Interviewer: The starting design is a nanobody against an EthD family reductase, each numbered sequentially along its chain.

Target: MVKLTVMYPYQEDFTFDFDYYINHHIVIHKADPNVLGIIVEKGCNAFRGGGTPGLVCAAHFFYESIGTLNESRTPEKGARQLADIPNFTNITPIDQISEIEFLNLQET

Nanobody: EVQLVESGGGLVQAGESLRLSCAASGSLSGVIQMGWYRQPPGKQREGVAAIWNDGDAYYAESVKGRFAISKANAKNTVYLQMNSLRPEDTAVYYCKVFTGRGLYWGQGTQVTVSS

This is the structural model for those sequences.
Amino acid sequence: MVKLTVMYPYQEDFTFDFDYYINHHIVIHKADPNVLGIIVEKGCNAFRGGGTPGLVCAAHFFYESIGTLNESRTPEKGARQLADIPNFTNITPIDQISEIEFLNLQET
Amino acid sequence: EVQLVESGGGLVQAGESLRLSCAASGSLSGVIQMGWYRQPPGKQREGVAAIWNDGDAYYAESVKGRFAISKANAKNTVYLQMNSLRPEDTAVYYCKVFTGRGLYWGQGTQVTVSS
């Protein structure tokens, strides 16, 4: 199982529209049957020091394998996602593919 | 732990219908998504249909309009209604459940569509 993480680093003067992000930008991934799960987090504070967070937003997309991720995240889909960024943020995102080494979330 | 048991597979003719069922046992707390993958002969497993915990359902383009996913929360069961079956729908169909504790798979059920 792998995860794509898309991260929006904190910068002075940032803007980020979470309603647009959740309801318009990532909805295509919710509609993709290869996507197992989605987490969107809003940065609140740095844990140590209590100041500004390192990330304004991070989004996590779970896939069975790198193969299913690559099937879903085509260059064409990526280009459309990149072009939509100015509609919700002035931040340039960074991303990472990770293997999931451990997962244990309690009931909420 | 979660255990998943598929049923309803079989051999059918092109244009016919099948209904797959997946009964989940154990604790299903923290379910994020349920759905179906398939593995055609000699190919990788691919997502077919998914239903999120909010009830929203989504499909692979190749099955859209022909397949319908639903769930019965009271019975911890997810269904796949497969209509207008084609030979290219021949695969082992796997039920899946994604939770906060991991991804769980059923044993798979064979669906064979002859021309």

How does it sit?

Designer: Every structure and binding change here is a computational prediction rather than an observation. The nanobody's CDRs and framework gather around the target's Pro33 to Ile38, a loop running into a strand. On one side, CDR2 meets the helix carrying Lys30. Elsewhere, CDR3 reaches the target's Leu105, and framework Arg45 forms a salt bridge with the target's Glu64.

Interviewer: The first round tries Y58R in CDR2, where Tyr58 rests against the target's Lys30 and Ala31. Does it raise predicted binding?

Designer: It doesn't; it lowers it sharply, and no reliable pose emerges. Arginine may be unwelcome so near the positive Lys30.

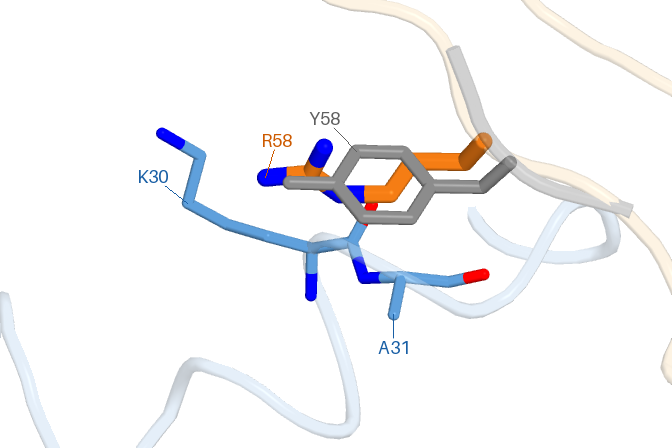
Y58R beside the target's Lys30 and Ala31, with the old side chain gray, the new one orange and target residues blue. The close-ups each come from a single predicted structure, whose polar contacts are dashed; only those that persist from model to model count as bonds in the text.

Interviewer: The binder's Asp54 forms a salt bridge with Lys30. Does D54S help, hurt or make no difference?

Designer: It hurts in the model. Ser54 finds no lasting contact, and despite small shifts elsewhere, the lost charge pair is the likely cost.

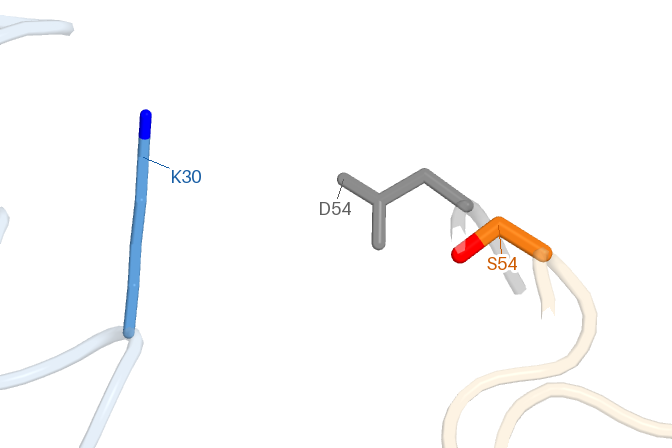
D54S with the target's Lys30.

Interviewer: Nearby Asp56 also pairs with that lysine. Does D56Y retain less predicted affinity than the reference, our best design so far?

Designer: Yes, it retains less. Its placement is uncertain, but the result suggests that Lys30 favors both aspartates.

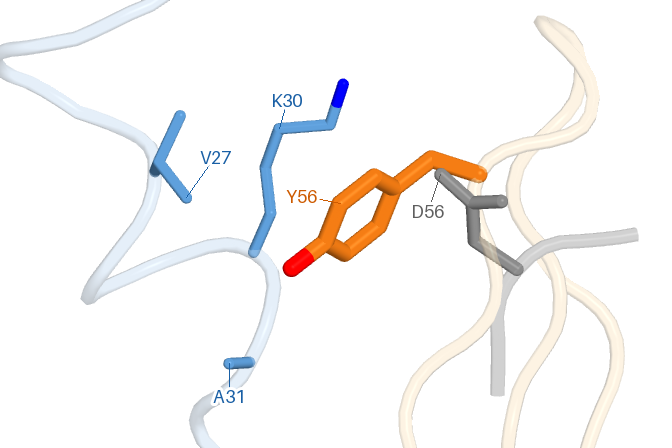
D56Y near the target's Val27, Lys30 and Ala31.

Interviewer: In CDR3, Phe98 nestles among the target's Met1, Leu36, Gly37, Phe62 and Leu103. Does F98Y tighten or loosen the modelled complex?

Designer: It loosens it greatly, leaving no dependable pose. This nonpolar pocket probably has neither room nor a partner for the added hydroxyl.

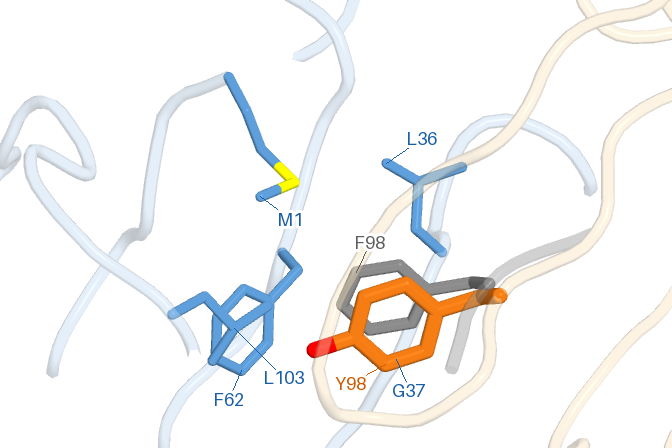
F98Y laid onto the earlier design's pose, among the target's Met1, Leu36, Gly37, Phe62 and Leu103.

Interviewer: The binder's Gly102 only grazes the target's Leu103. Does G102R raise predicted binding?

Designer: No, it lowers it. With the pose unresolved, I can only suggest that a long, charged side chain disturbs CDR3.

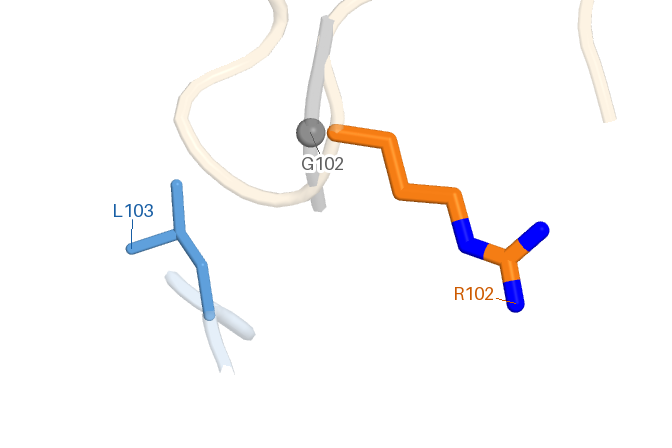
G102R beside the target's Leu103.

Interviewer: The binder's Gly100 hydrogen-bonds to the target's Leu105, backbone to backbone. How do you rate G100V?

Designer: It hurts the prediction, and the model settles on no clear arrangement. Valine branches close to the backbone, which might hinder that pairing.

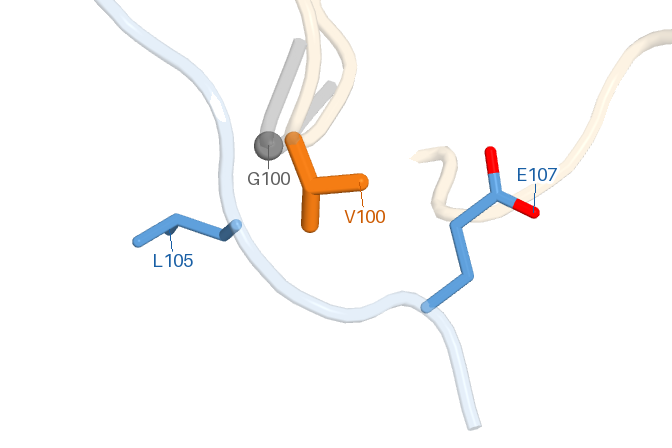
G100V near the target's Leu105 and Glu107.

Interviewer: F98I changes the ring in the pocket by Leu36 and Phe62. Does this variant retain less predicted affinity?

Designer: Yes, far less, again without a trustworthy pose. Isoleucine is nonpolar too, so the pocket seems to need phenylalanine's flat shape as well.

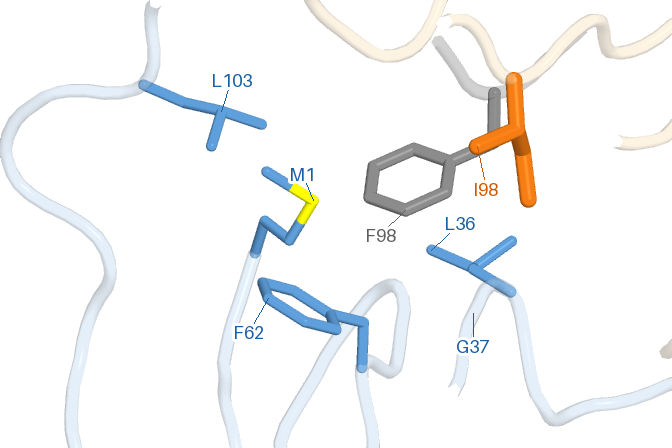
F98I laid onto the earlier design's pose, among the target's Met1, Leu36, Gly37, Phe62 and Leu103.

Interviewer: Y58V replaces the tyrosine lying against Lys30 and Ala31. Is the modelled complex tighter or looser?

Designer: Tighter, so this becomes the reference. Val58 sits against the target's Ala31 and Pro33, a small nonpolar patch that plausibly suits a compact side chain. The binder's Lys96 gains a hydrogen bond to Pro33's backbone, while Ala50 and Trp52 give up some packing.

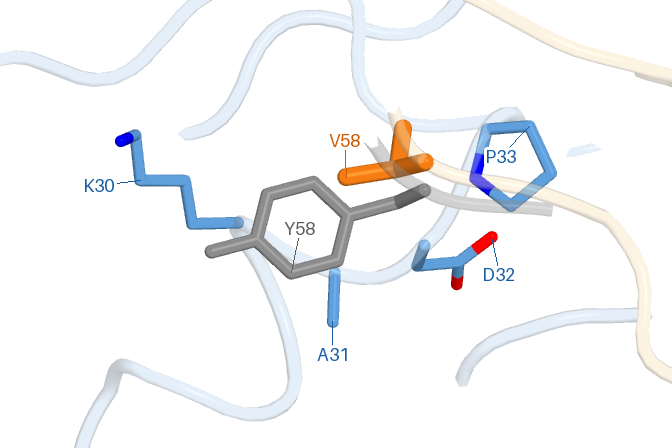
Y58V beside the target's Lys30, Ala31, Asp32 and Pro33.

Interviewer: The binder's Trp52 now hydrogen-bonds to Lys30's backbone and lies across Lys30, Leu36 and Gly37. Does W52I raise predicted binding?

Designer: It lowers it steeply. Ile52 hardly reaches Lys30, both aspartates lose their salt bridges, and framework Tyr37 leaves Leu36. The broad indole ring apparently anchors CDR2, and isoleucine cannot replace its hydrogen bond.

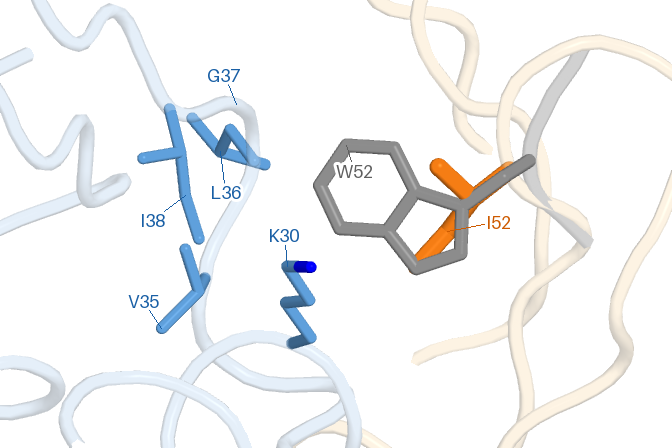
W52I with the target's Lys30 and Val35 to Ile38.

Interviewer: In this reference, Gly100 pairs with the backbones of the target's Asn104 and Leu105. Is G100F helpful, harmful or neutral?

Designer: About neutral in the model, so glycine stays. Phe100 keeps only the Leu105 bond but lies along Leu105, Gln106 and Glu107, while the binder's Arg101 picks up Asn104. The extra contact brings no clear gain.

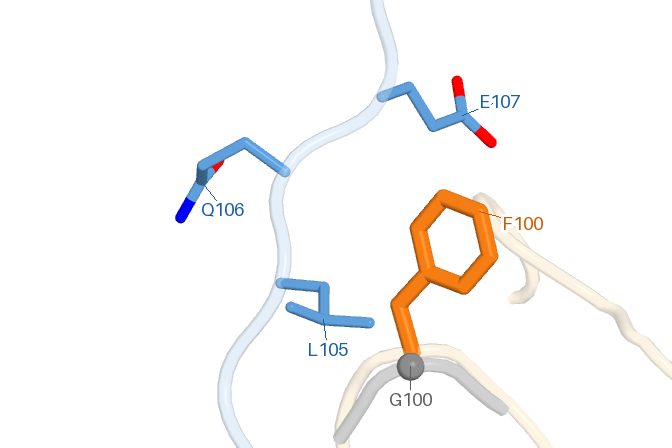
G100F along the target's Leu105, Gln106 and Glu107.

Interviewer: In CDR1, Gln33 hydrogen-bonds to the backbone of the target's Val35 and leans on Leu36. Does Q33T retain less predicted affinity?

Designer: No, it holds more, and the reference now carries Q33T with Y58V. Thr33 bonds to Leu36's backbone instead, and Trp52 shifts from Leu36 onto Val35 and Ile38. A shorter polar side chain may let the strand settle closer.

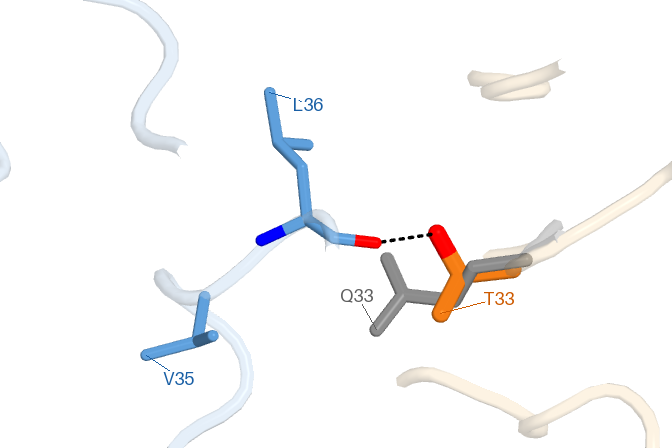
Q33T with the target's Val35 and Leu36.

Interviewer: The backbone of the binder's Gly30 hydrogen-bonds to the target's Glu107. Does G30Y tighten or loosen the modelled complex?

Designer: Neither appreciably, so it isn't kept. Tyr30 trades that bond for packing against Leu105 and Glu107, seemingly an even exchange.

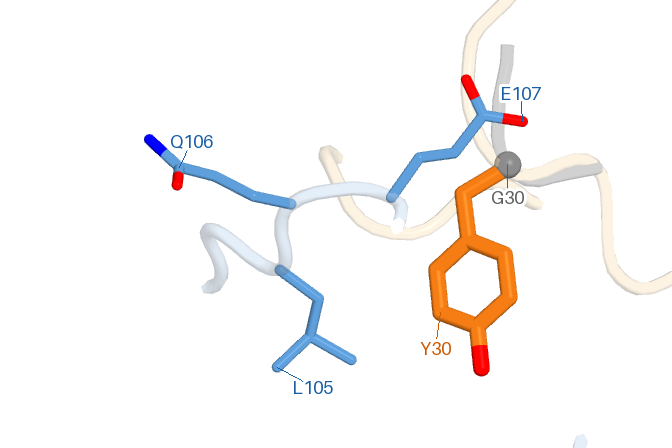
G30Y near the target's Leu105, Gln106 and Glu107.

Interviewer: T33L alters the threonine bonded to Leu36's backbone. Does predicted binding rise?

Designer: No, it falls a long way. Leu33 touches Leu36, as Trp52 now does, but its side chain cannot hydrogen-bond. Glutamine and threonine both can, which suggests this spot needs a polar partner for the target's backbone.

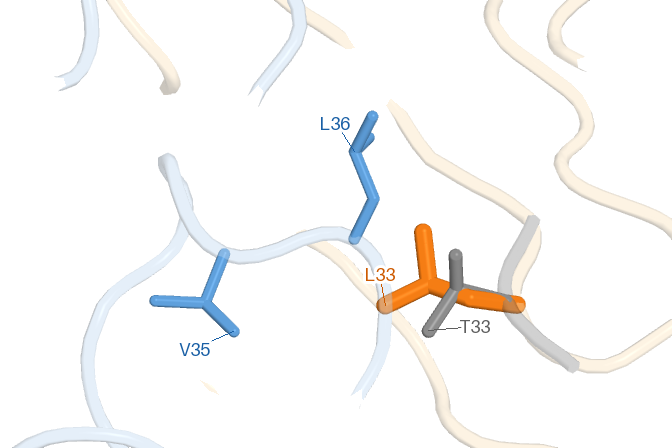
T33L with the target's Val35 and Leu36.

Interviewer: The binder's Ala50 just brushes the target's Pro33. How do you rate A50H?

Designer: It hurts in the model. His50 presses against Pro33, but Lys96 loses its bond to that residue's backbone, perhaps because the ring crowds the loop.

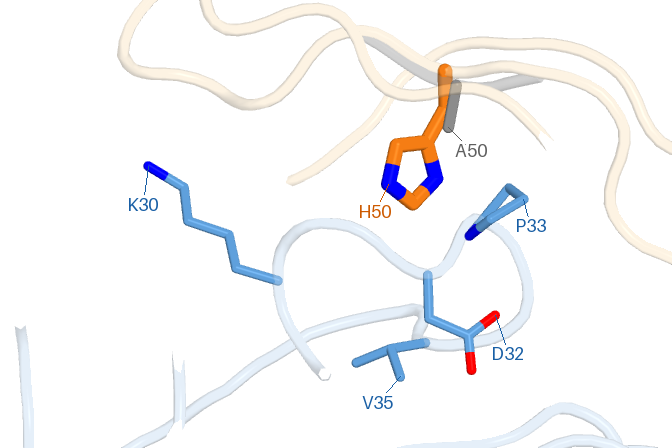
A50H near the target's Lys30, Asp32, Pro33 and Val35.

Interviewer: Gly100 still holds Leu105's backbone. Does G100H retain less predicted affinity?

Designer: Yes, it retains less. His100 keeps the bond and adds packing on Leu105, yet the distant bridge from the binder's Arg45 to Glu64 disappears. The local contacts don't explain that.

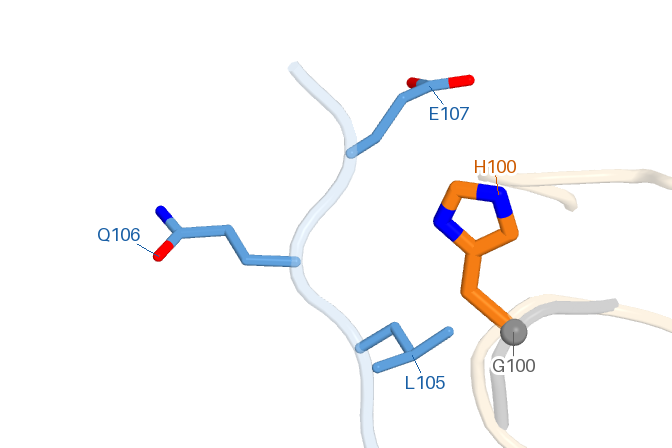
G100H along the target's Leu105, Gln106 and Glu107.

Interviewer: And G100E, at the same glycine paired with Leu105: tighter or looser in the model?

Designer: Looser. Glu100 makes the same contacts as histidine, and the Arg45 bridge goes again. Possibly polar side chains shift the docking slightly, where phenylalanine was tolerated.

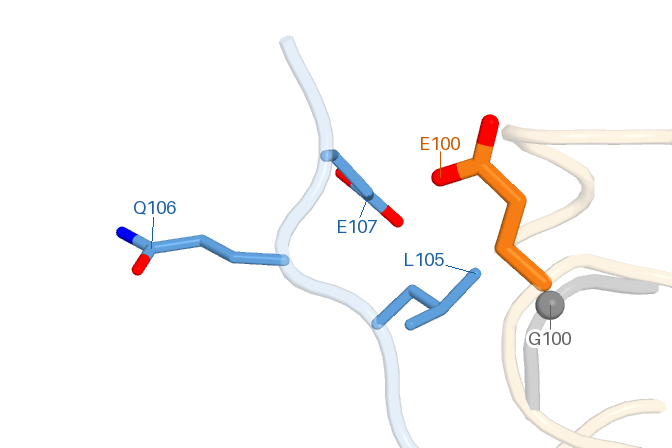
G100E along the target's Leu105, Gln106 and Glu107.

Interviewer: V58Y restores tyrosine where valine touches Ala31 and Pro33, this time with Thr33 present. Does it raise predicted binding?

Designer: It doesn't; it lowers it. Tyr58 returns to Lys30 and Ala31, leaving Pro33 to the binder's Ala50. So valine is preferred with either glutamine or threonine in CDR1.

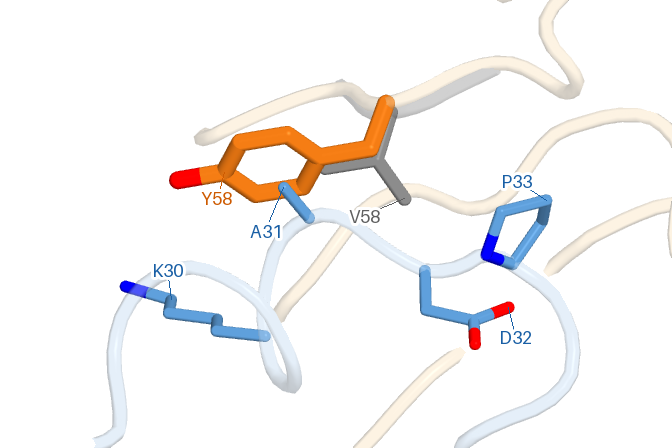
V58Y beside the target's Lys30, Ala31, Asp32 and Pro33.

Interviewer: In CDR1, Ser29 makes only glancing contact with Glu107. Does S29D help or hurt?

Designer: The prediction is roughly neutral, and serine stays. Asp29 puts a negative charge near Glu107, but water probably screens the repulsion at this edge.

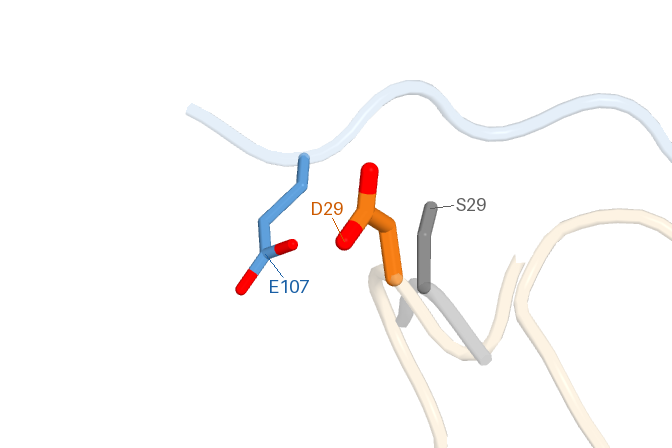
S29D near the target's Glu107.

Interviewer: V58E puts an acid in place of the valine on Ala31 and Pro33. Does it retain less predicted affinity?

Designer: Yes, much less. Glu58 lies against Lys30 and Ala31 without forming a salt bridge, and framework Gln44 loses a hydrogen bond to the target's Glu71. Arginine also fared badly, so this patch seems to dislike either charge.

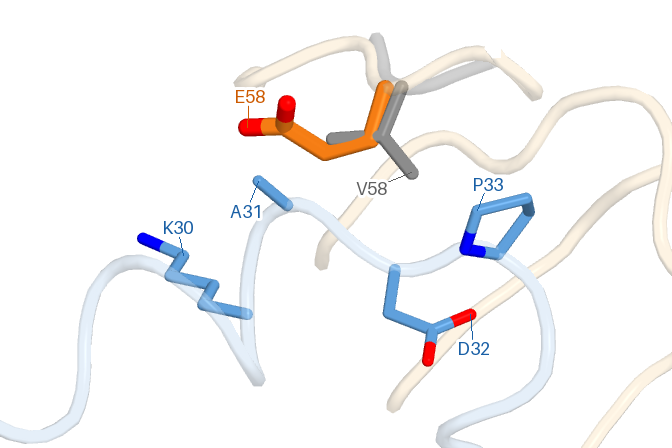
V58E beside the target's Lys30, Ala31, Asp32 and Pro33.

Interviewer: Which design comes out best overall?

Designer: The one carrying Q33T and Y58V. It is predicted to bind far better than the start, with moderate confidence in the interface.

Final sequence: EVQLVESGGGLVQAGESLRLSCAASGSLSGVITMGWYRQPPGKQREGVAAIWNDGDAVYAESVKGRFAISKANAKNTVYLQMNSLRPEDTAVYYCKVFTGRGLYWGQGTQVTVSS

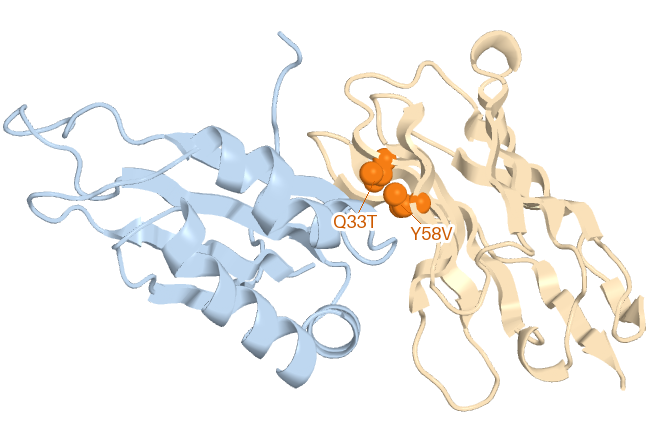
The whole final complex, target pale blue and binder pale orange, with Thr33 and Val58 as orange spheres.

Interviewer: What does this target want from a binder?

Designer: The predictions favor Phe98 in the nonpolar pocket by the target's Leu36 and Phe62, and Trp52 spanning Lys30 and the strand, with Asp54 and Asp56 meeting that lysine's charge. They favor a short hydrogen-bonding residue, Thr33, against Leu36's backbone, and a compact nonpolar one, Val58, on the target's Ala31 and Pro33. Framework contacts with the target's Asn34 and Glu64 persist, though no mutation tests them directly.

They argue against reshaping either aromatic anchor, removing either aspartate, or putting a charge at binder position 58 or leucine at 33. Ala50, Gly100 and Gly102 look best left small, and added bulk toward the target's Leu105 to Glu107 at best breaks even.